# Fitting a minibinder to a bacterial VOC domain

How does a small protein grip a surface that is partly oily and partly charged? The site here, on a bacterial VOC domain-containing protein, spans a helix, strands and loops, with leucines and isoleucines mixed among glutamates and lysines. A binder has to cover the nonpolar groups without stranding polar ones that would otherwise be paired with water.

The target sequence: MTPAALLVHVPDVEAGLDWYQKAFPMAELVYLPDYDFTLLRLGDFVIELVQADAKVSNGKSGTVLYWLTDNLQTRIEELCALGAKLYRGPLDIEDGMIMLQLEDPFGNLIGLRGRKK

The starting minibinder, 91 residues long: GRRVYYYSIVEIGSAAPVEYQVIAVSEDESPEAAAAEAVENVIENEGGEAVVEDARFDEETDEYIVDVRYPDGRTARYRARQIEWDELEAR

A model of the two together, with the target as the first chain:
């Protein structure tokens, strides 16, 4: 089986989509007219910004998606300039890499990993 | 514009001092404002809340001093030293 989608629950879908488009400009913005829905696509993987509610809310527990980057400092600085803030780390991981978690402006976590240099 | 700052932060006078490394942003390229934000983040990550009453540069130590007040009226002082990306220590 193959990972297909990440759902990010936000209180305002339009604000969430605007922010994630700027945070992840490598993703393709795709409108699906049959569903009147817009998502971000990374090859065969998609990111969906969906309305948070009492059953499925934004938050920091459970699962965090990590993004691998060879430009770790630059990615951190770009996301923080967009309003993200450090939540956890930096932590050493295997193969001389480090990882950390940023909190997006909606209270969700974004993981980053890469070499420090 | 916006500028990203890196800080190493310690509470002054703590019996068991902990050093925090924090990333902060200033909309006005103000390192004092970024140091205040960094201290607020440390306190929030420890489960607390406090109001920053002052943030200033100490020319004798080359560090930022941030004074806070907790809801119970207690105060604390933090020292924030600006560092570079290469100085961040992973744990």
């Amino acid at each position: 089986m193959t990972p297909a989608a990440l759902l990010v629950h936000v209180p305002d879908v339009e604000a969430g989509l605007d922010w994630y488009q700027k945070a992840f400009p490598m993703a393709e913005l795709v409108y699906l007219p049959d569903y009147d829905f817009t998502l971000l696509r990374l090859g065969d993987f998609v990111i969906e910004l969906v309305q948070a509610d009492a059953k499925v809310s934004n938050g920091k527990s459970g699962t965090v998606l990590y993004w691998l980057t060879d430009n770790l400092q630059t990615r951190i600085e770009e996301l923080c300039a967009l309003g993200a803030k450090l939540y956890r780390g930096p932590l050493d991981i295997e193969d001389g890499m480090i990882m950390l978690q940023l909190e997006d402006p909606f209270g969700n976590l974004i993981g980053l990993r890469g070499r420090k240099k | 514009g916006r500028r990203v700052y890196y800080y190493s932060i310690v509470e002054i006078g703590s019996a068991a001092p902990v050093e925090y490394q924090v990333i902060a942003v200033s909309e006005d390229e103000s390192p004092e404002a970024a140091a205040a934000e960094a201290v607020e983040n440390v306190i929030e990550n420890e489960g607390g809340e406090a109001v920053v009453e002052d943030a200033r540069f100490d020319e004798e130590t080359d560090e930022y001093i941030v004074d806070v007040r907790y809801p119970d009226g207690r105060t604390a002082r933090y020292r924030a030293r600006q560092i570079e990306w290469d100085e961040l220590e992973a744990r």

Every structure and outcome below is computed, and none is a laboratory measurement. Each variant mutates the best design so far and is compared with it. That is initially the starting design, which cannot be placed on the target with confidence.

1. What happens with R2Y/I23W/A90H? Aromatic rings replace binder residues in the first strand, the second strand and the C-terminal tail, none of which has a known contact. Prediction: affinity falls. The variant has no reliable placement either, so no single ring can be blamed.

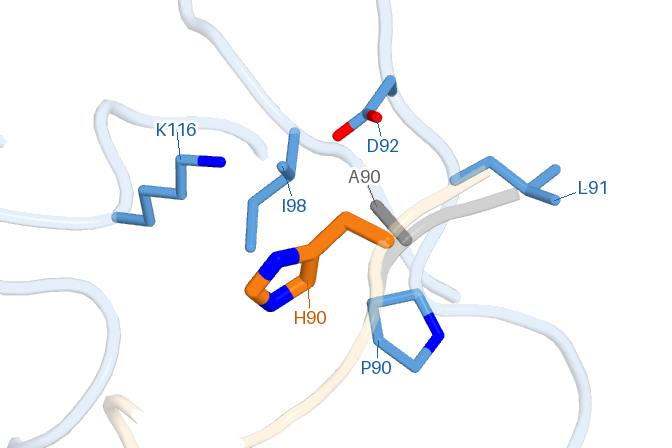
A90H near target Pro90, Leu91 and Asp92, with the old side chain gray, the new one orange and target residues blue, as in all the close-ups. These views use one predicted model apiece and draw its polar contacts as dashes; the discussion ignores those that don't recur across predictions.

2. Does reversing a charge with E87R matter? The binder's Glu87 lies in the tail, with no established partner. Prediction: computed binding stays about the same. The docking remains uncertain, and the starting design is kept.

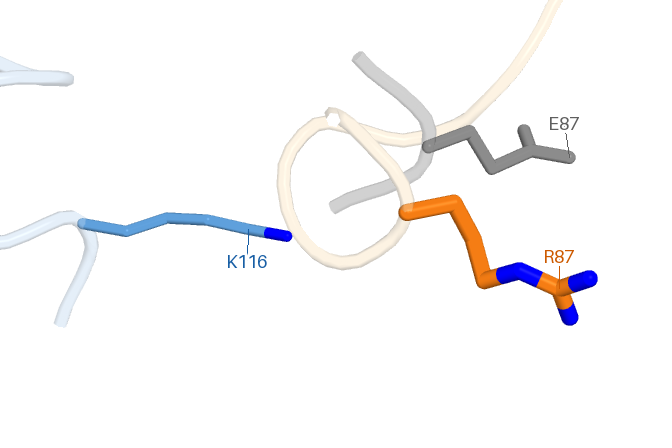
E87R beside target Lys116.

3. How about W85N? This exchanges the binder's large tail tryptophan, whose contacts are undefined, for a small polar amide. Prediction: binding is weaker. Losing nonpolar surface is a possible cause, but there is no trustworthy interface to check it against.

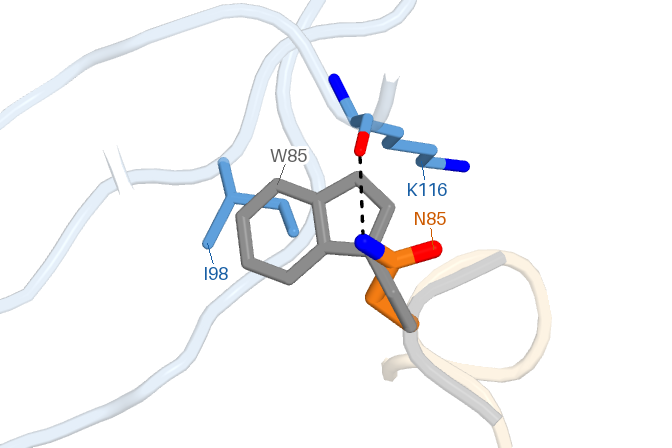
An overlay of W85N near target Ile98 and Lys116.

4. What does E44D do? Glu44, in the binder's first helix and without a known partner, keeps its charge but loses one carbon of reach. Prediction: affinity is essentially unchanged. The binder's position stays unresolved, and the mutation is not kept.

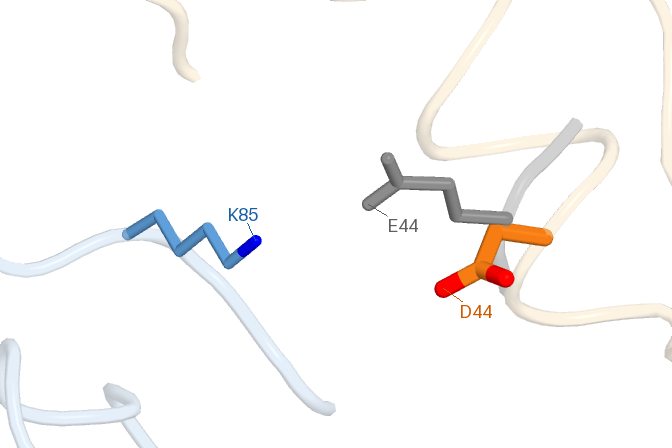
E44D beside target Lys85.

5. What follows from Y6I? Tyr6 sits in the binder's first strand, with no contacts that can be assigned. Prediction: computed binding goes down. Isoleucine generally suits strands, but it offers neither a ring nor a hydroxyl. Without a dependable pose, it is unclear which loss matters.

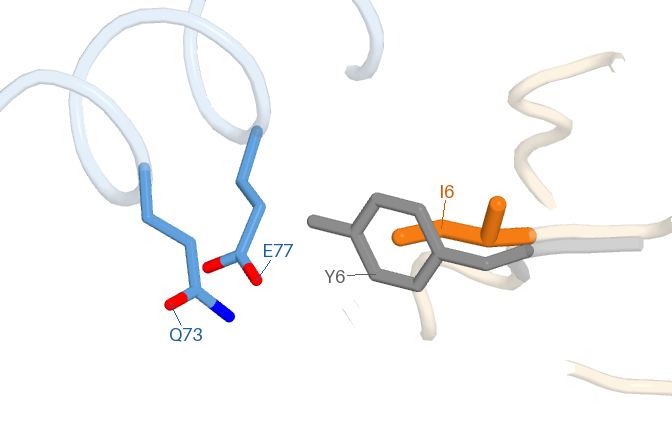
Y6I near target Gln73 and Glu77.

6. Does E89D make a difference? This shortens an acidic side chain in the binder's tail, again one with no defined partner. Prediction: affinity holds roughly level. No clear binding mode emerges, and Glu89 stays.

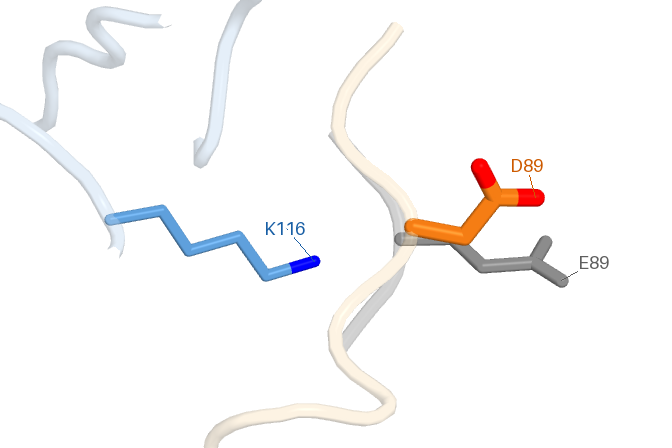
E89D near target Lys116.

7. What about E44K/D86G/L88K? Across the binder's helix and tail, two acids and a leucine of unknown role give way to two lysines and a glycine. Prediction: the set destabilizes the complex. Charge, flexibility and nonpolar surface all change together, and the uncertain docking cannot separate their effects.

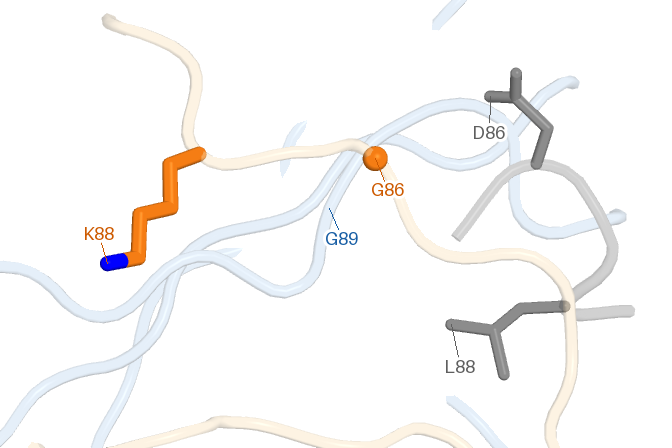
An overlay of D86G/L88K near target Gly89.

8. How does W85M fare? The binder's Trp85, its partners still unknown, becomes a flexible but nonpolar methionine. Prediction: affinity is lower. The placement is again doubtful, but taken with variant 3, this suggests that nonpolar character alone does not replace the tryptophan.

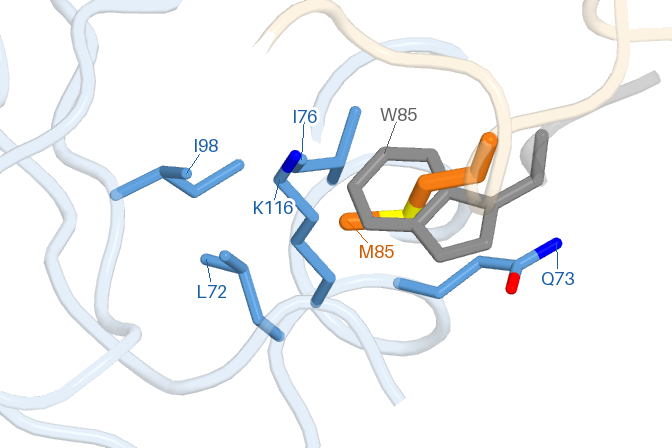
W85M among target Leu72, Gln73, Ile76, Ile98 and Lys116.

9. What comes of W85H/L88H/R91F? Three binder tail residues without assigned contacts become two histidines and a phenylalanine. Prediction: binding weakens. That agrees with the other replacements of Trp85, though three mutations and an unsettled pose leave the cause open.

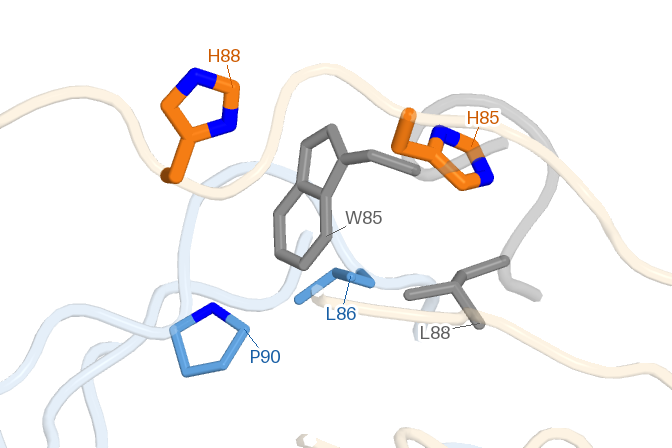
An overlay of W85H/L88H near target Leu86 and Pro90.

10. What is the effect of R2W/D86I/A90K? Two charged binder residues turn nonpolar and a tail alanine gains a charge, all at positions with no known partners. Prediction: computed binding drops. There are no reliable contacts to explain why.

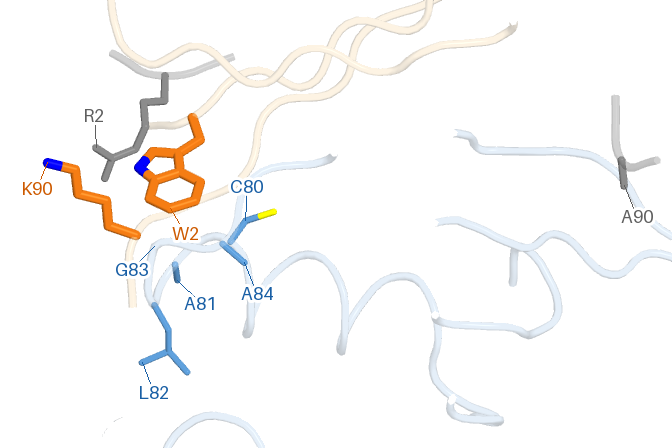
An overlay of R2W/A90K near target Cys80, Ala81 and Leu82.

11. What does L88E bring? The binder's Leu88, with no established contact, becomes one more acid in an already acidic tail. Prediction: affinity declines. The position may prefer a nonpolar side chain, a tentative reading since the binder still lacks a dependable placement.

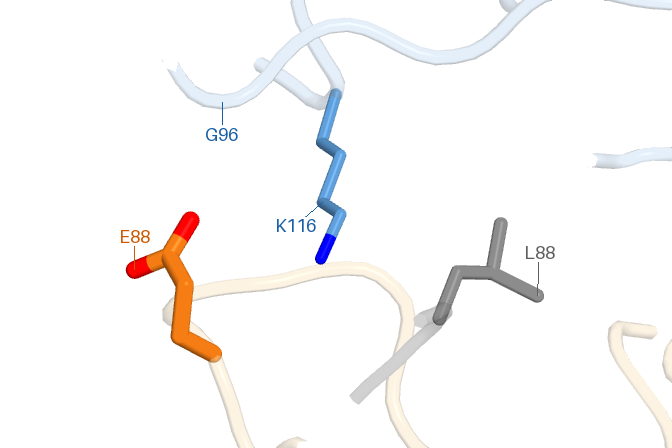
L88E near target Gly96 and Lys116.

12. And R2L/D62G/L88M? These alter the binder's first strand, fourth strand and tail, where no contacts have been defined. Prediction: affinity rises, and the binder now docks with confidence. Its Leu2 rests against target Ala81, while its Met88 lies against target Pro90 and forms a backbone hydrogen bond to target Lys116. Gly62 makes no consistent contact. Nonpolar side chains plausibly suit the alanine and proline surfaces, but no one mutation can take the credit. All three carry forward into the new best design so far.

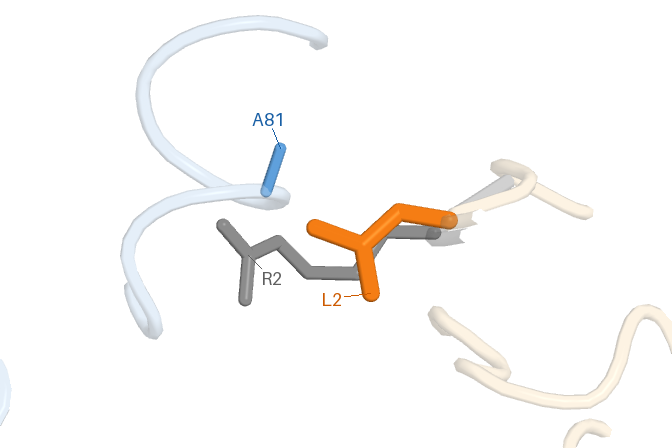
R2L beside target Ala81.

13. What happens with L2M/D86E/E87S? The binder's Leu2 touches target Ala81, its Asp86 makes a backbone hydrogen bond to target Lys116, and its Glu87 has no regular partner. Prediction: binding is weaker. These conservative-looking changes cost the design its well-defined pose. A backbone bond needs no particular side chain, so the earlier contacts do not point to a clear culprit.

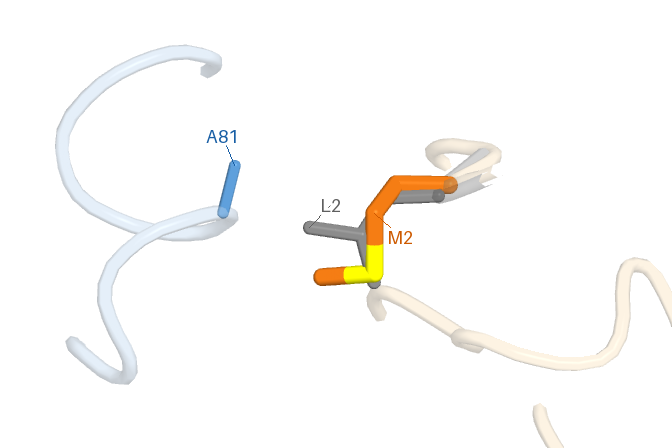
An overlay of L2M beside target Ala81.

14. How does Y6F/V25A/E89Q compare? The binder's Tyr6 lies against target Glu77 and hydrogen-bonds to it, its Val25 contacts target Cys80, and its Glu89 grazes target Pro90. Prediction: the mutations destabilize the complex. The docking becomes uncertain. Losing the tyrosine hydroxyl and trimming the valine could each loosen the hold on the target helix, but they are not tested separately.

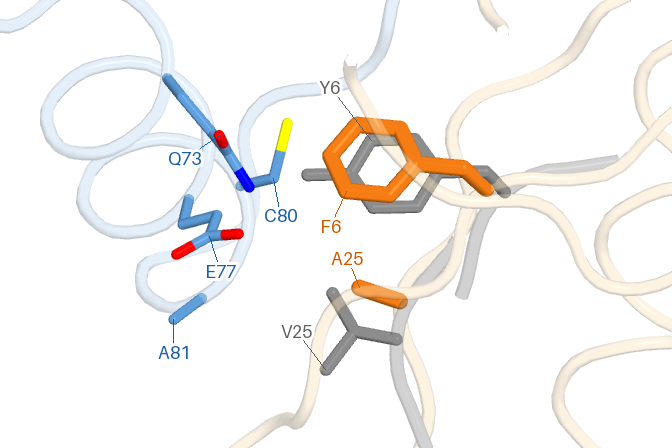
Y6F/V25A near target Gln73, Glu77, Cys80 and Ala81.

15. What does E87Q do? The binder's Glu87, which has no lasting target contact, loses its charge while keeping its size. Prediction: computed binding goes up. Gln87 only brushes target Lys116, but farther along the tail, binder Ala90 now meets target Pro90, and binder Arg91 forms a backbone-to-backbone hydrogen bond with target Asp92. The gain probably comes from how the tail settles. Charge removal is not a full explanation, since arginine here changed little in the starting design. E87Q joins the best design so far.

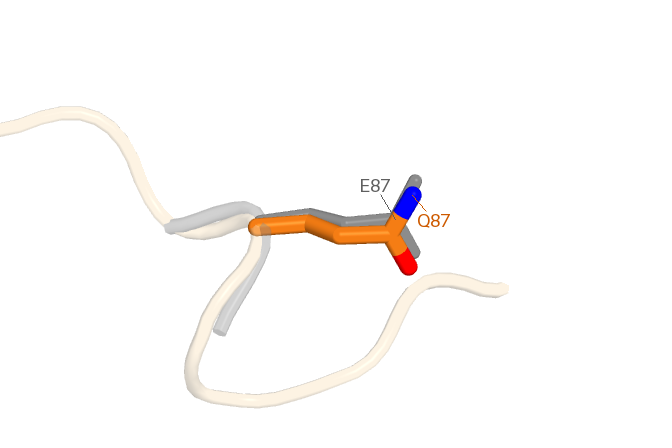
E87Q, with no target residue close enough to be drawn.

16. What about W85F? The binder's Trp85 nestles among target Leu72, Gln73, Ile76, Ile98 and Lys116, and hydrogen-bonds to the backbone of that lysine. Prediction: affinity falls. Phenylalanine keeps most of these neighbors but loses Ile98 and the hydrogen bond, and the tail contacts gained in variant 15 disappear. Tryptophan seems to suit this pocket because it combines a broad ring with an NH donor. Asparagine, methionine, histidine and phenylalanine each lack at least one of those features.

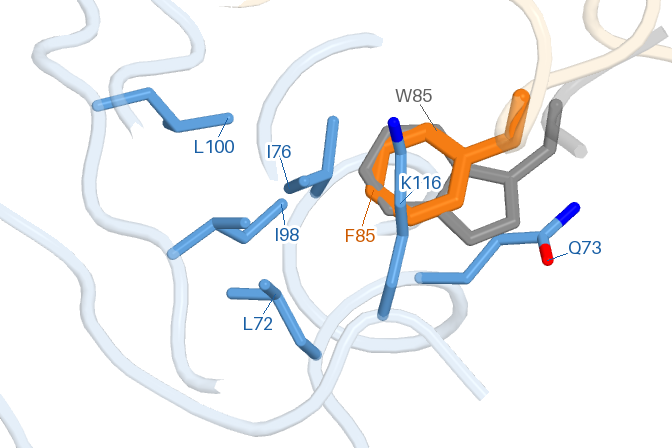
W85F among target Leu72, Gln73, Ile76, Ile98, Leu100 and Lys116.

17. How much does I23V matter? Ile23, in the binder's second strand, touches target Cys80 and Leu86, and valine is one carbon smaller. Prediction: affinity is much higher. Val23 itself has no persistent target contact, and binder Val25 leaves Cys80. In exchange, binder Tyr20 reaches target Pro90, binder Gln21 hydrogen-bonds to the backbone of target Leu86, and binder Val22 meets target Ile76. The smaller side chain apparently lets the strand reseat so that its neighbors fit better. I23V is carried forward.

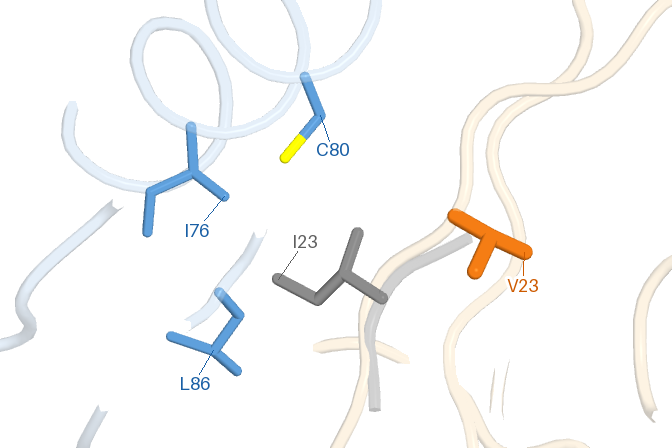
I23V near target Ile76, Cys80 and Leu86.

18. What follows from Y6N/Q21F/V22L? The binder's Tyr6 hydrogen-bonds to target Glu77, its Gln21 bonds to the backbone of target Leu86, and its Val22 sits against target Ile76 and Cys80. Prediction: computed binding goes down sharply. The binder can no longer be placed reliably. Asparagine may be too short to reach the glutamate, phenylalanine has no side-chain hydrogen-bonding group, and leucine may crowd the helix. Their individual shares are unknown.

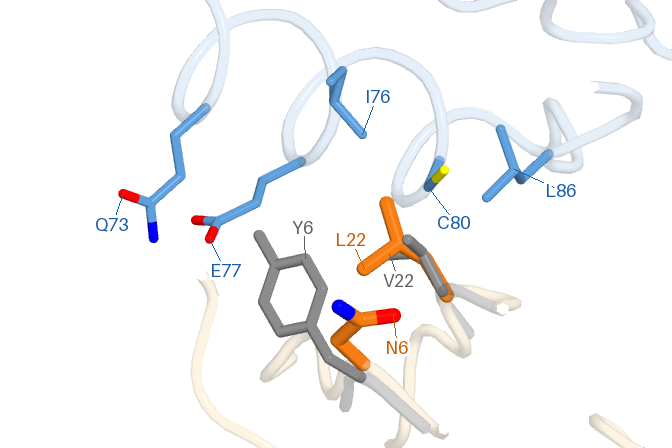
An overlay of Y6N/V22L near target Gln73, Ile76, Glu77, Cys80 and Leu86.

19. What does Y6L do alone? The binder's Tyr6 both leans on target Glu77 and shares a hydrogen bond with it. Prediction: binding is far weaker. This single mutation is enough to leave the docking uncertain. Leucine cannot donate a side-chain hydrogen bond to a carboxylate, and the poorer results with isoleucine, and with phenylalanine or asparagine in combinations, also fit a need for a hydroxyl held out on a ring.

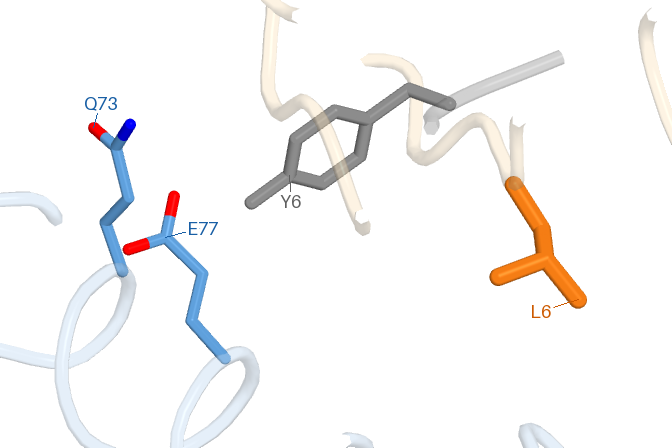
Y6L near target Gln73 and Glu77.

The best design overall is variant 17, which carries R2L/I23V/D62G/E87Q/L88M. Its modelled interface is confident, and its predicted affinity is far higher than that of the starting design.

Its sequence: GLRVYYYSIVEIGSAAPVEYQVVAVSEDESPEAAAAEAVENVIENEGGEAVVEDARFDEETGEYIVDVRYPDGRTARYRARQIEWDQMEAR

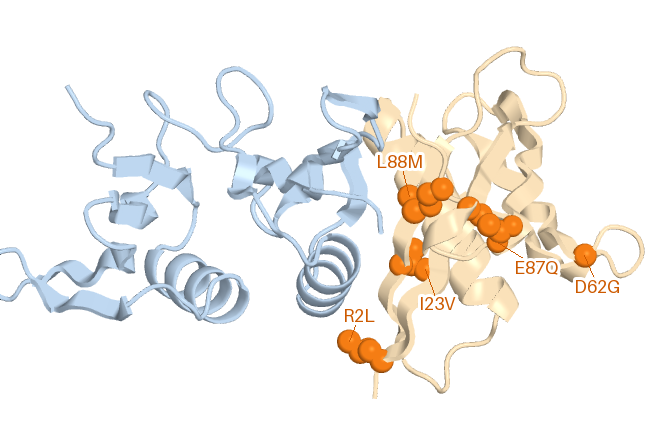
The final complex, with the target pale blue, the binder pale orange and the side chains that differ from the start as orange spheres.

What does this target want from a binder? The predictions most clearly favor two aromatic residues that also form hydrogen bonds. Tryptophan at binder position 85 fills the pocket around target Leu72, Ile76 and Ile98 while bonding to the backbone of Lys116. Tyrosine at binder position 6 pairs with target Glu77.

Around these anchors, the favored design covers the target helix from Ile76 to Ala81 with modest nonpolar side chains: Leu2, Val4, Val22 and Ala24. Valine is preferred to isoleucine at binder position 23, apparently for how it seats the strand. Binder Tyr20 and Met88 contact target Pro90. Polar residues supply the rest, with binder Gln21 bonding to the backbone of target Leu86, binder Asn45 to the backbone of Leu86 and Tyr87, and binder Glu44 forming a salt bridge with target Lys85. Most of these supporting roles are seen in the model without being tested singly.

In the binder's tail, the predictions favor a neutral glutamine at position 87 and backbone hydrogen bonds from positions 86 and 88 to target Lys116, and from position 91 to target Pro90 and Asp92. They argue against replacing Trp85 or Tyr6, against changing the second strand's contact residues wholesale and, more tentatively, against putting a charge at binder position 88.